Side-chain edits in a nanobody against an HMA domain-containing protein

The target is an HMA domain-containing protein from Bacteroidota.

Target sequence: MIEVFRTNIDTVKEAAVMAGKLAEKLPGSRINFDLEDCDRVLRVEAAFVCPEEVRGLLLASGYHCERLD

Starting nanobody, numbered sequentially along the chain: EVQLLESGGGLVQPGGSLRLSCAASGRSISDYNMGWFRQAPGKGREFVATITGLVDFPYYGDSVKGRFTISRDNSKNTAYLQMNSLRAEDTAVYYCAALKNLLIVTMGDDDYDYWGQGTQVTVSS

Structure prediction before any mutation:
Amino acid sequence: MIEVFRTNIDTVKEAAVMAGKLAEKLPGSRINFDLEDCDRVLRVEAAFVCPEEVRGLLLASGYHCERLD
Amino acid sequence: EVQLLESGGGLVQPGGSLRLSCAASGRSISDYNMGWFRQAPGKGREFVATITGLVDFPYYGDSVKGRFTISRDNSKNTAYLQMNSLRAEDTAVYYCAALKNLLIVTMGDDDYDYWGQGTQVTVSS
Repeated sequence: MIEVFRTNIDTVKEAAVMAGKLAEKLPGSRINFDLEDCDRVLRVEAAFVCPEEVRGLLLASGYHCERLD
Repeated sequence: EVQLLESGGGLVQPGGSLRLSCAASGRSISDYNMGWFRQAPGKGREFVATITGLVDFPYYGDSVKGRFTISRDNSKNTAYLQMNSLRAEDTAVYYCAALKNLLIVTMGDDDYDYWGQGTQVTVSS
């Protein structure tokens, strides 16, 4: 299962920090940021992905997160 | 392109400690997310730990959390795995690996681009 999100994360350092936090909180997941995409895309791949949990984790760090279809 | 060489493996008693080193050449380890994996006889490769290249954020597989510590020393171009409270179940060949895309964090070994040859760790009385 892969969920894709638009974010407002602009820097590689911010994305690396957030990727580590997501991986810690979502064990067994593969976290990938694509900052060259105009949407600053976050991809989360796991057996189960709860979009509301992902959005909550980004929001807690001060980032926007919007599920993409 | 980076080359990785593990060292520091050996025989140790249960409850003992070892420190593994992963010396890199060709490229700086700061360009990679560095990881440790292990493979016991007859089993698949198991994720042990990773440390991100940009912010040194470590994270661990459940079987080693609290007992192992991953670190790096960029001045020596070397990553480390400190292994404490060793158990028989930790017996395996330990591999160092490097993932070039700093924006991927994963426990999956198939994402890692470069691999060392491995160092044997044996935990036995």

All structures and changes in binding described here are predictions, not measurements.

The first candidate edits the starting nanobody, the initial baseline, with Y to Q at position 59 in CDR2 and T to R at position 106 in CDR3. Y59 rests against target A23, and T106 against target R30. Computed binding goes down sharply, and no reliable pose emerges. An arginine beside R30 may be repelled, but the loss of the aromatic ring could also contribute.

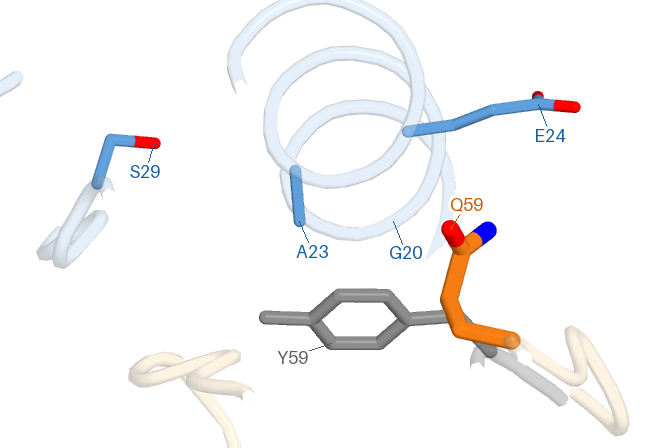
Y to Q at position 59 near target G20, A23, E24 and S29, with the old side chain gray, the new one orange and target residues blue. Here and below, any dashes link polar atoms that lie close in one sampled model; the text counts only contacts that most of the models share.

The second candidate has I to W at position 104, where isoleucine lies against target strand residues R30 and N32. The result is a large drop in computed binding. W104 touches only N32, and binder D111 stops packing against R30. New bonds to R30 from binder T106 and D110 do not compensate, suggesting that the bulky ring suits this surface poorly.

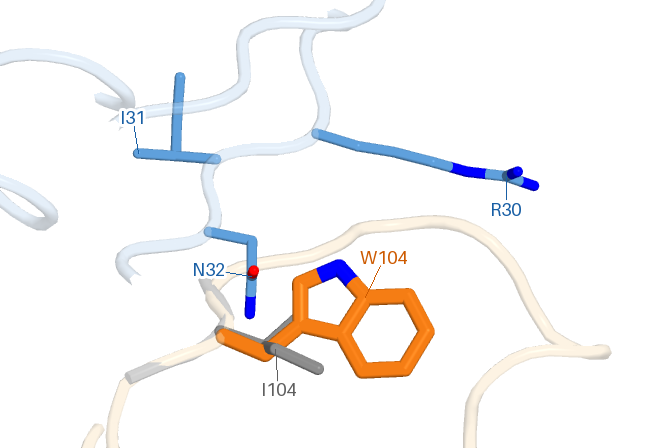
I to W at position 104, with target R30, I31 and N32.

Next come L to F at position 54 and V to G at position 105. L54 contacts target helix residues V12 and A16, while V105 contacts target A19 and A23 and shares a backbone hydrogen bond with target I31. Computed binding falls steeply, and the binder's placement is uncertain. Glycine may leave a gap and loosen the backbone, or phenylalanine may crowd the helix.

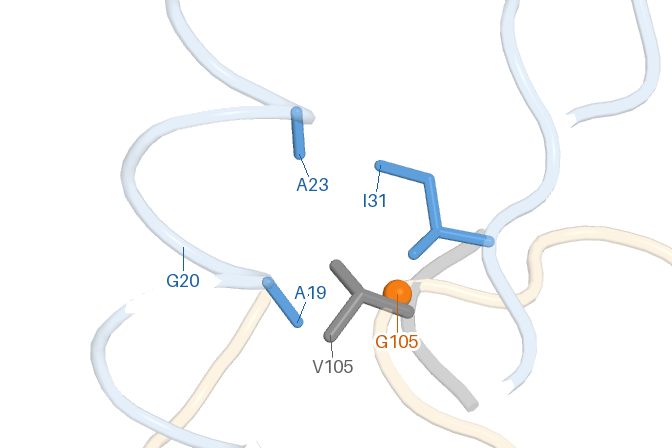
V to G at position 105, with target A19, G20, A23 and I31.

The fourth candidate makes Y to F at position 59, removing the hydroxyl from the ring that meets target A23. Computed binding is essentially unchanged. F59 keeps that contact, although binder L103 loses touch with target A15. The hydroxyl appears dispensable in this baseline, which stays in place.

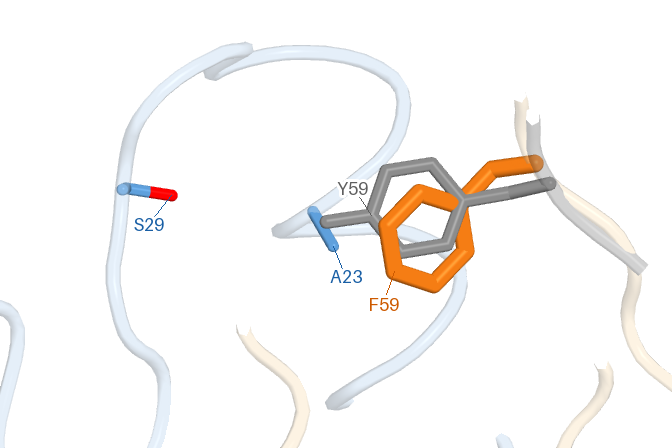
Y to F at position 59, with target A23 and S29.

The fifth candidate combines N to D at position 101 with L to I at position 103. N101 only grazes target N32. L103 sits among target V12, A15, F33 and L35, and its backbone hydrogen-bonds to that of F33. Computed binding goes far down, with no dependable pose. Isoleucine branches closer to the backbone and may fit this hydrophobic site badly, though the added charge could share the blame.

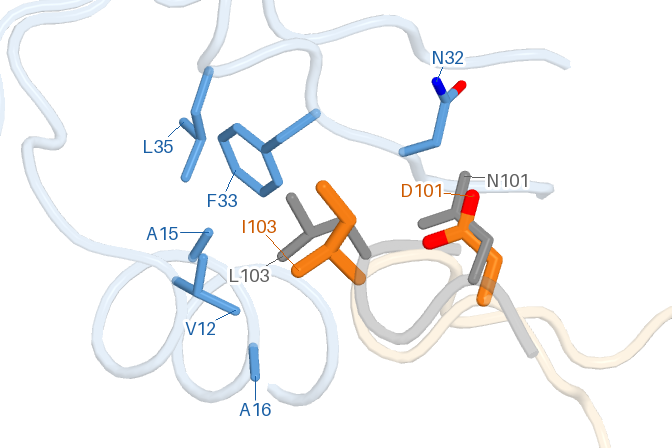
L to I at position 103 and N to D at position 101, with target V12, A15, A16, N32, F33 and L35.

T to E at position 106 then replaces the threonine lying against target R30. Computed binding drops heavily, and the complex is not confidently modelled. Glutamate could in principle pair with arginine, but an opposite charge nearby is evidently not enough.

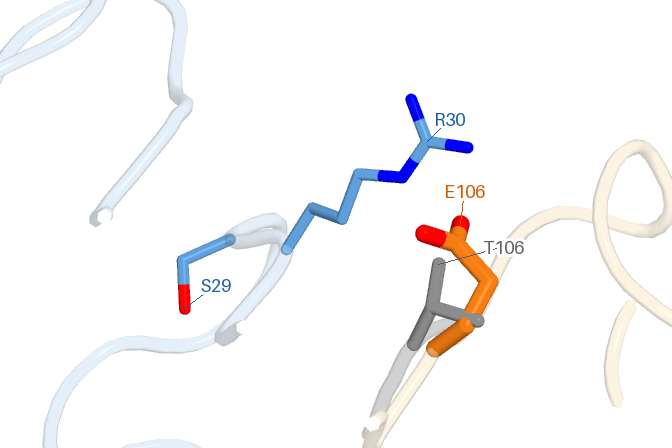
T to E at position 106, with target S29 and R30.

The seventh candidate carries L to I at position 54, which contacts target V12 and A16, and I to E at position 104, which contacts target R30 and N32. Computed binding holds about level, and neither edit is kept. I54 additionally reaches target K13, while E104 forms a salt bridge with R30 but leaves N32. Gains and losses may cancel, or both edits may be neutral.

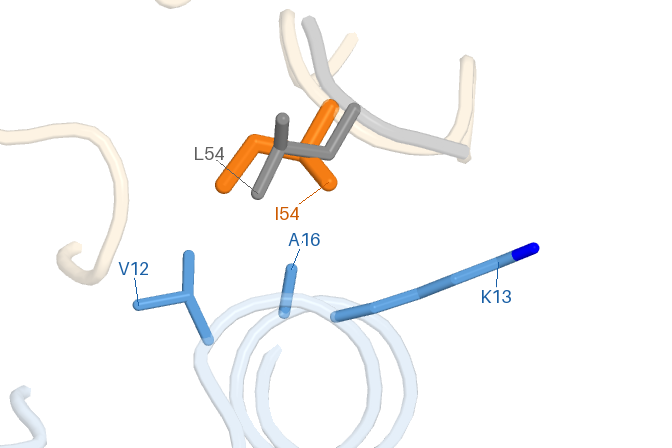
L to I at position 54, with target V12, K13 and A16.

The eighth candidate pairs L to V at position 103 with V to Y at position 105. The original residues contact the target around F33 and at A19 and A23, respectively, and both bond to the strand backbone. A large fall in computed binding follows, without a trustworthy pose. Valine may underfill one site, and tyrosine may overfill the other.

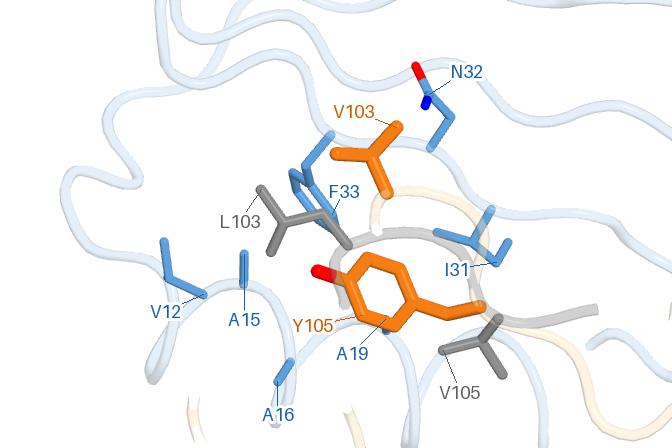
V to Y at position 105 and L to V at position 103, with target V12, A15, A16, A19, I31, N32 and F33.

In the ninth candidate, T to Y at position 106 puts a ring where threonine meets target R30. Computed binding goes down a long way, and no clear pose is found. Since glutamate also fares poorly, threonine's compact shape may matter here.

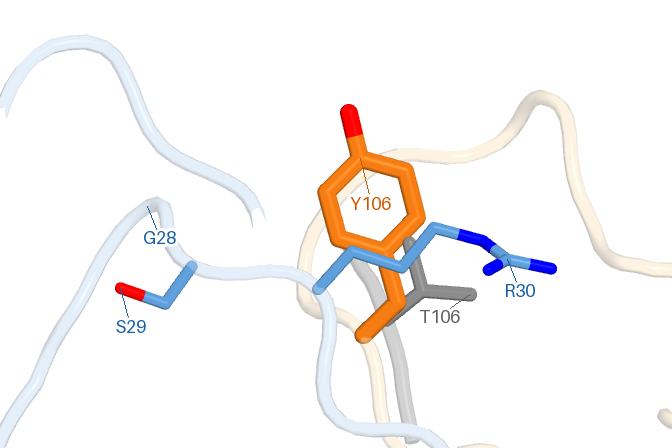
T to Y at position 106, with target G28, S29 and R30.

The tenth candidate joins L to I at position 54, beside target V12 and A16, to I to P at position 104, beside target R30 and N32. Computed binding is much lower and the pose unresolved. I54 appears in the seventh candidate without a net penalty, so proline is the likelier cause. It may distort the backbone between binder residues 103 and 105, which both bond to the target strand.

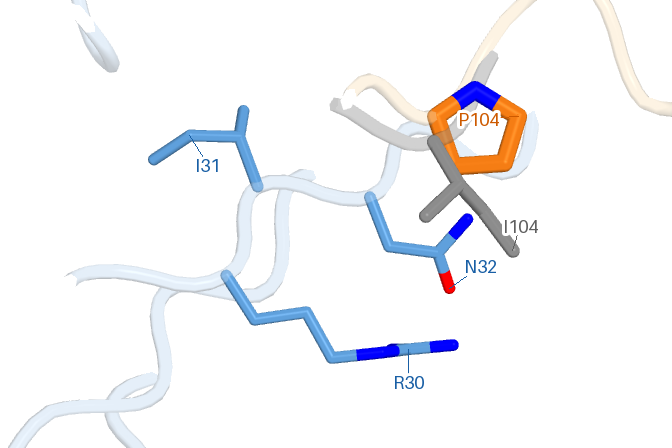
I to P at position 104, laid onto the baseline's pose, with target R30, I31 and N32.

L to F at position 103 follows, enlarging the side chain that sits among target V12, A15, F33 and L35. Computed binding declines sharply, leaving no credible pose. Both residues are hydrophobic, so the site probably selects for shape as well.

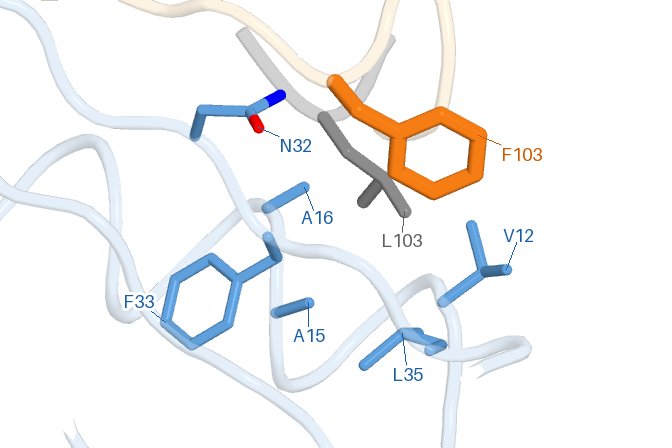
L to F at position 103, with target V12, A15, A16, N32, F33 and L35.

The twelfth candidate has T to D at position 106, a short acid replacing the threonine against target R30. Computed binding goes down steeply, with no settled pose. Size alone is unlikely to explain this, and threonine's branched, uncharged side chain may help hold the loop's shape.

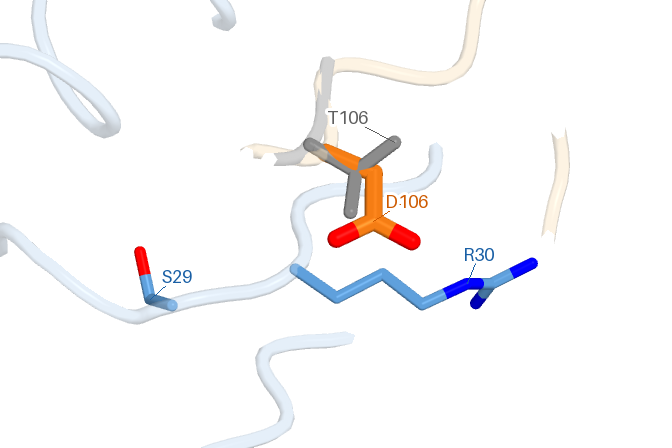
T to D at position 106, with target S29 and R30.

The thirteenth candidate makes I to L at position 104, moving the branch point of the side chain that touches target R30 and N32. Computed binding goes up by a large margin, and this becomes the baseline. L104 keeps the same partners. Binder L103 gains target A16, while binder T106 and D111 stop packing against R30. These shifts do not clearly explain the gain, though leucine may simply lie better across the strand.

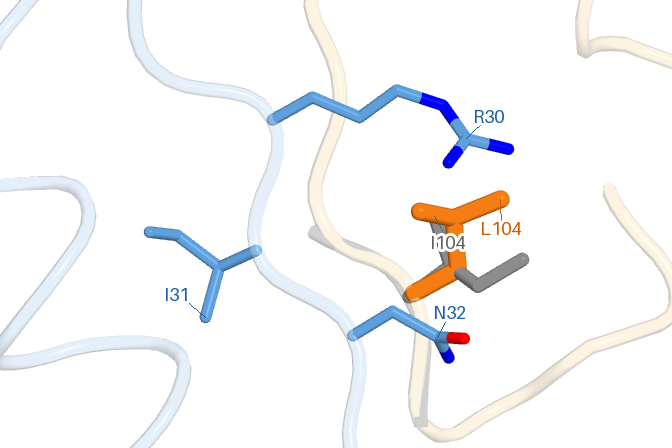
I to L at position 104, with target R30, I31 and N32.

The fourteenth candidate adds V to I at position 55 and L to P at position 103. In this baseline V55 touches target K13, A16 and V17, while L103 fills its hydrophobic site and hydrogen-bonds through its backbone to target N32 and F33. Computed binding falls far, and no pose is convincing. Proline lacks the amide hydrogen used in strand pairing, which makes it a plausible cause, but its effect is not isolated.

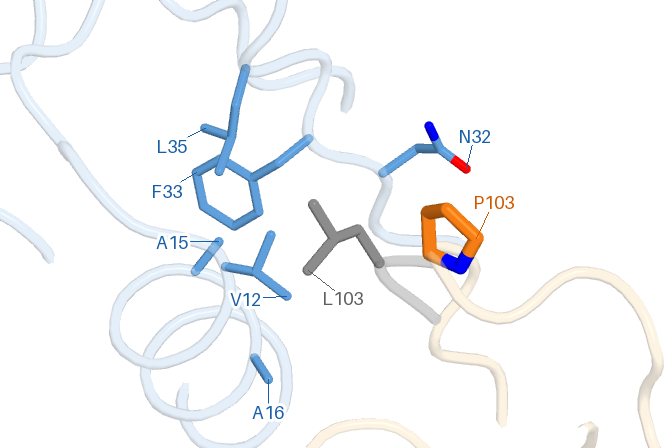
L to P at position 103, with target V12, A15, A16, N32, F33 and L35.

The fifteenth candidate brings G to A at position 53 and V to L at position 105. G53 has no lasting target contact, whereas V105 touches target A19 and A23 and bonds to the target I31 backbone. Computed binding goes up, and both edits join the baseline. L105 keeps those interactions and binder A53 gains none, while binder V55 loses target V17 and L103 loses target A15 and A16. Leucine may fill the space beside the helix better, or alanine may stiffen CDR2; the two cannot be separated.

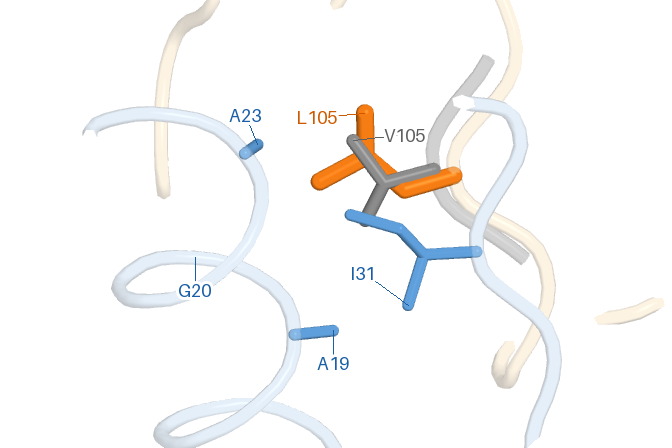
V to L at position 105, with target A19, G20, A23 and I31.

The sixteenth candidate applies L to V at position 104, against target R30 and N32, and L to V at position 105, against target A19 and A23. Computed binding suffers a large decrease. Both valines keep these partners and the backbone bond to target I31. However, binder Y59 loses a hydrogen bond to the target G28 backbone, and binder M107 loses contact with G28. The shorter side chains probably pack less fully and shift their neighbours.

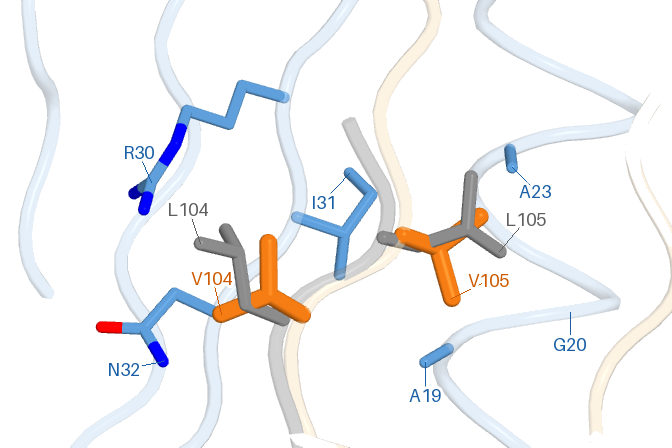
L to V at positions 104 and 105, with target A19, G20, A23, R30, I31 and N32.

The seventeenth candidate has L to Y at position 103, where leucine contacts target V12, F33 and L35. Computed binding goes down markedly, and the binder adopts a different pose. Y103 lies against target L35 and E36, and its backbone bonds to L35 instead of F33. As with phenylalanine, the ring seems not to fit the original site.

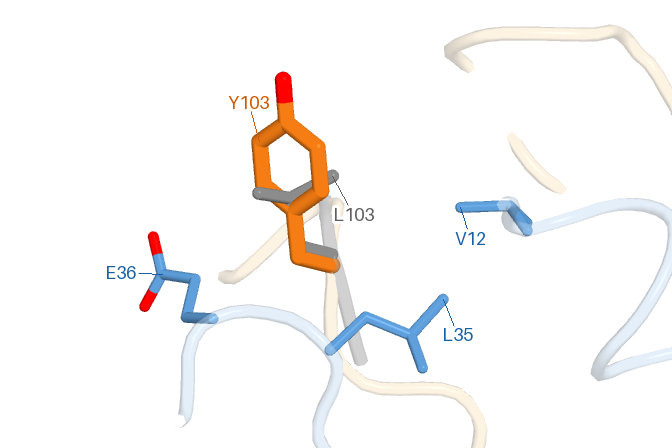
L to Y at position 103, with the baseline laid onto the candidate's pose and target V12, L35 and E36.

The best design is the fifteenth candidate, carrying G to A at position 53, I to L at position 104 and V to L at position 105. Its interface is confidently modelled, and its computed binding is far above that of the starting nanobody.

Final sequence: EVQLLESGGGLVQPGGSLRLSCAASGRSISDYNMGWFRQAPGKGREFVATITALVDFPYYGDSVKGRFTISRDNSKNTAYLQMNSLRAEDTAVYYCAALKNLLLLTMGDDDYDYWGQGTQVTVSS

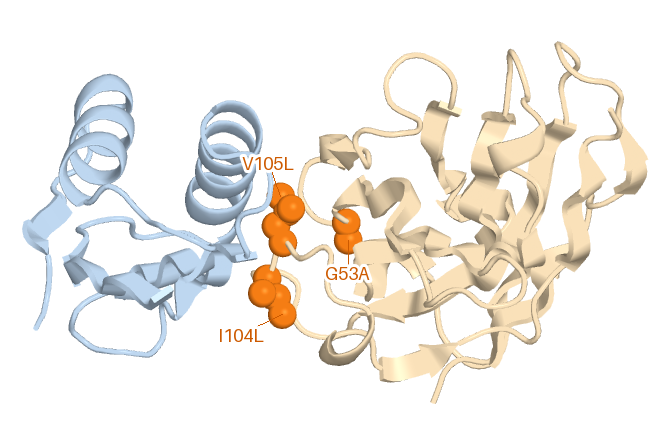
The whole final complex, with the target pale blue, the binder pale orange and side chains differing from the start as orange spheres.

The predictions favor three consecutive leucines in CDR3, running along the target strand with backbone bonds to target F33 and I31. Binder position 103 favors leucine against target V12, F33 and L35, and every candidate replacing it loses computed binding. Position 104 favors leucine across target R30 and N32, the only gain traced to a single edit. Position 105 favors an aliphatic side chain against target A19 and A23, with leucine best so far in the company of binder A53. Aromatic rings, proline and shortened side chains are best avoided in this stretch, although several appear only in paired edits. Position 106 favors threonine over acids or tyrosine, while binder D111 supplies a salt bridge to target R30. In CDR2, aliphatic residues at 54 and 55 and aromatic residues at 57 and 59 cover the target helix, with some apparent tolerance for conservative edits at 54 and 59.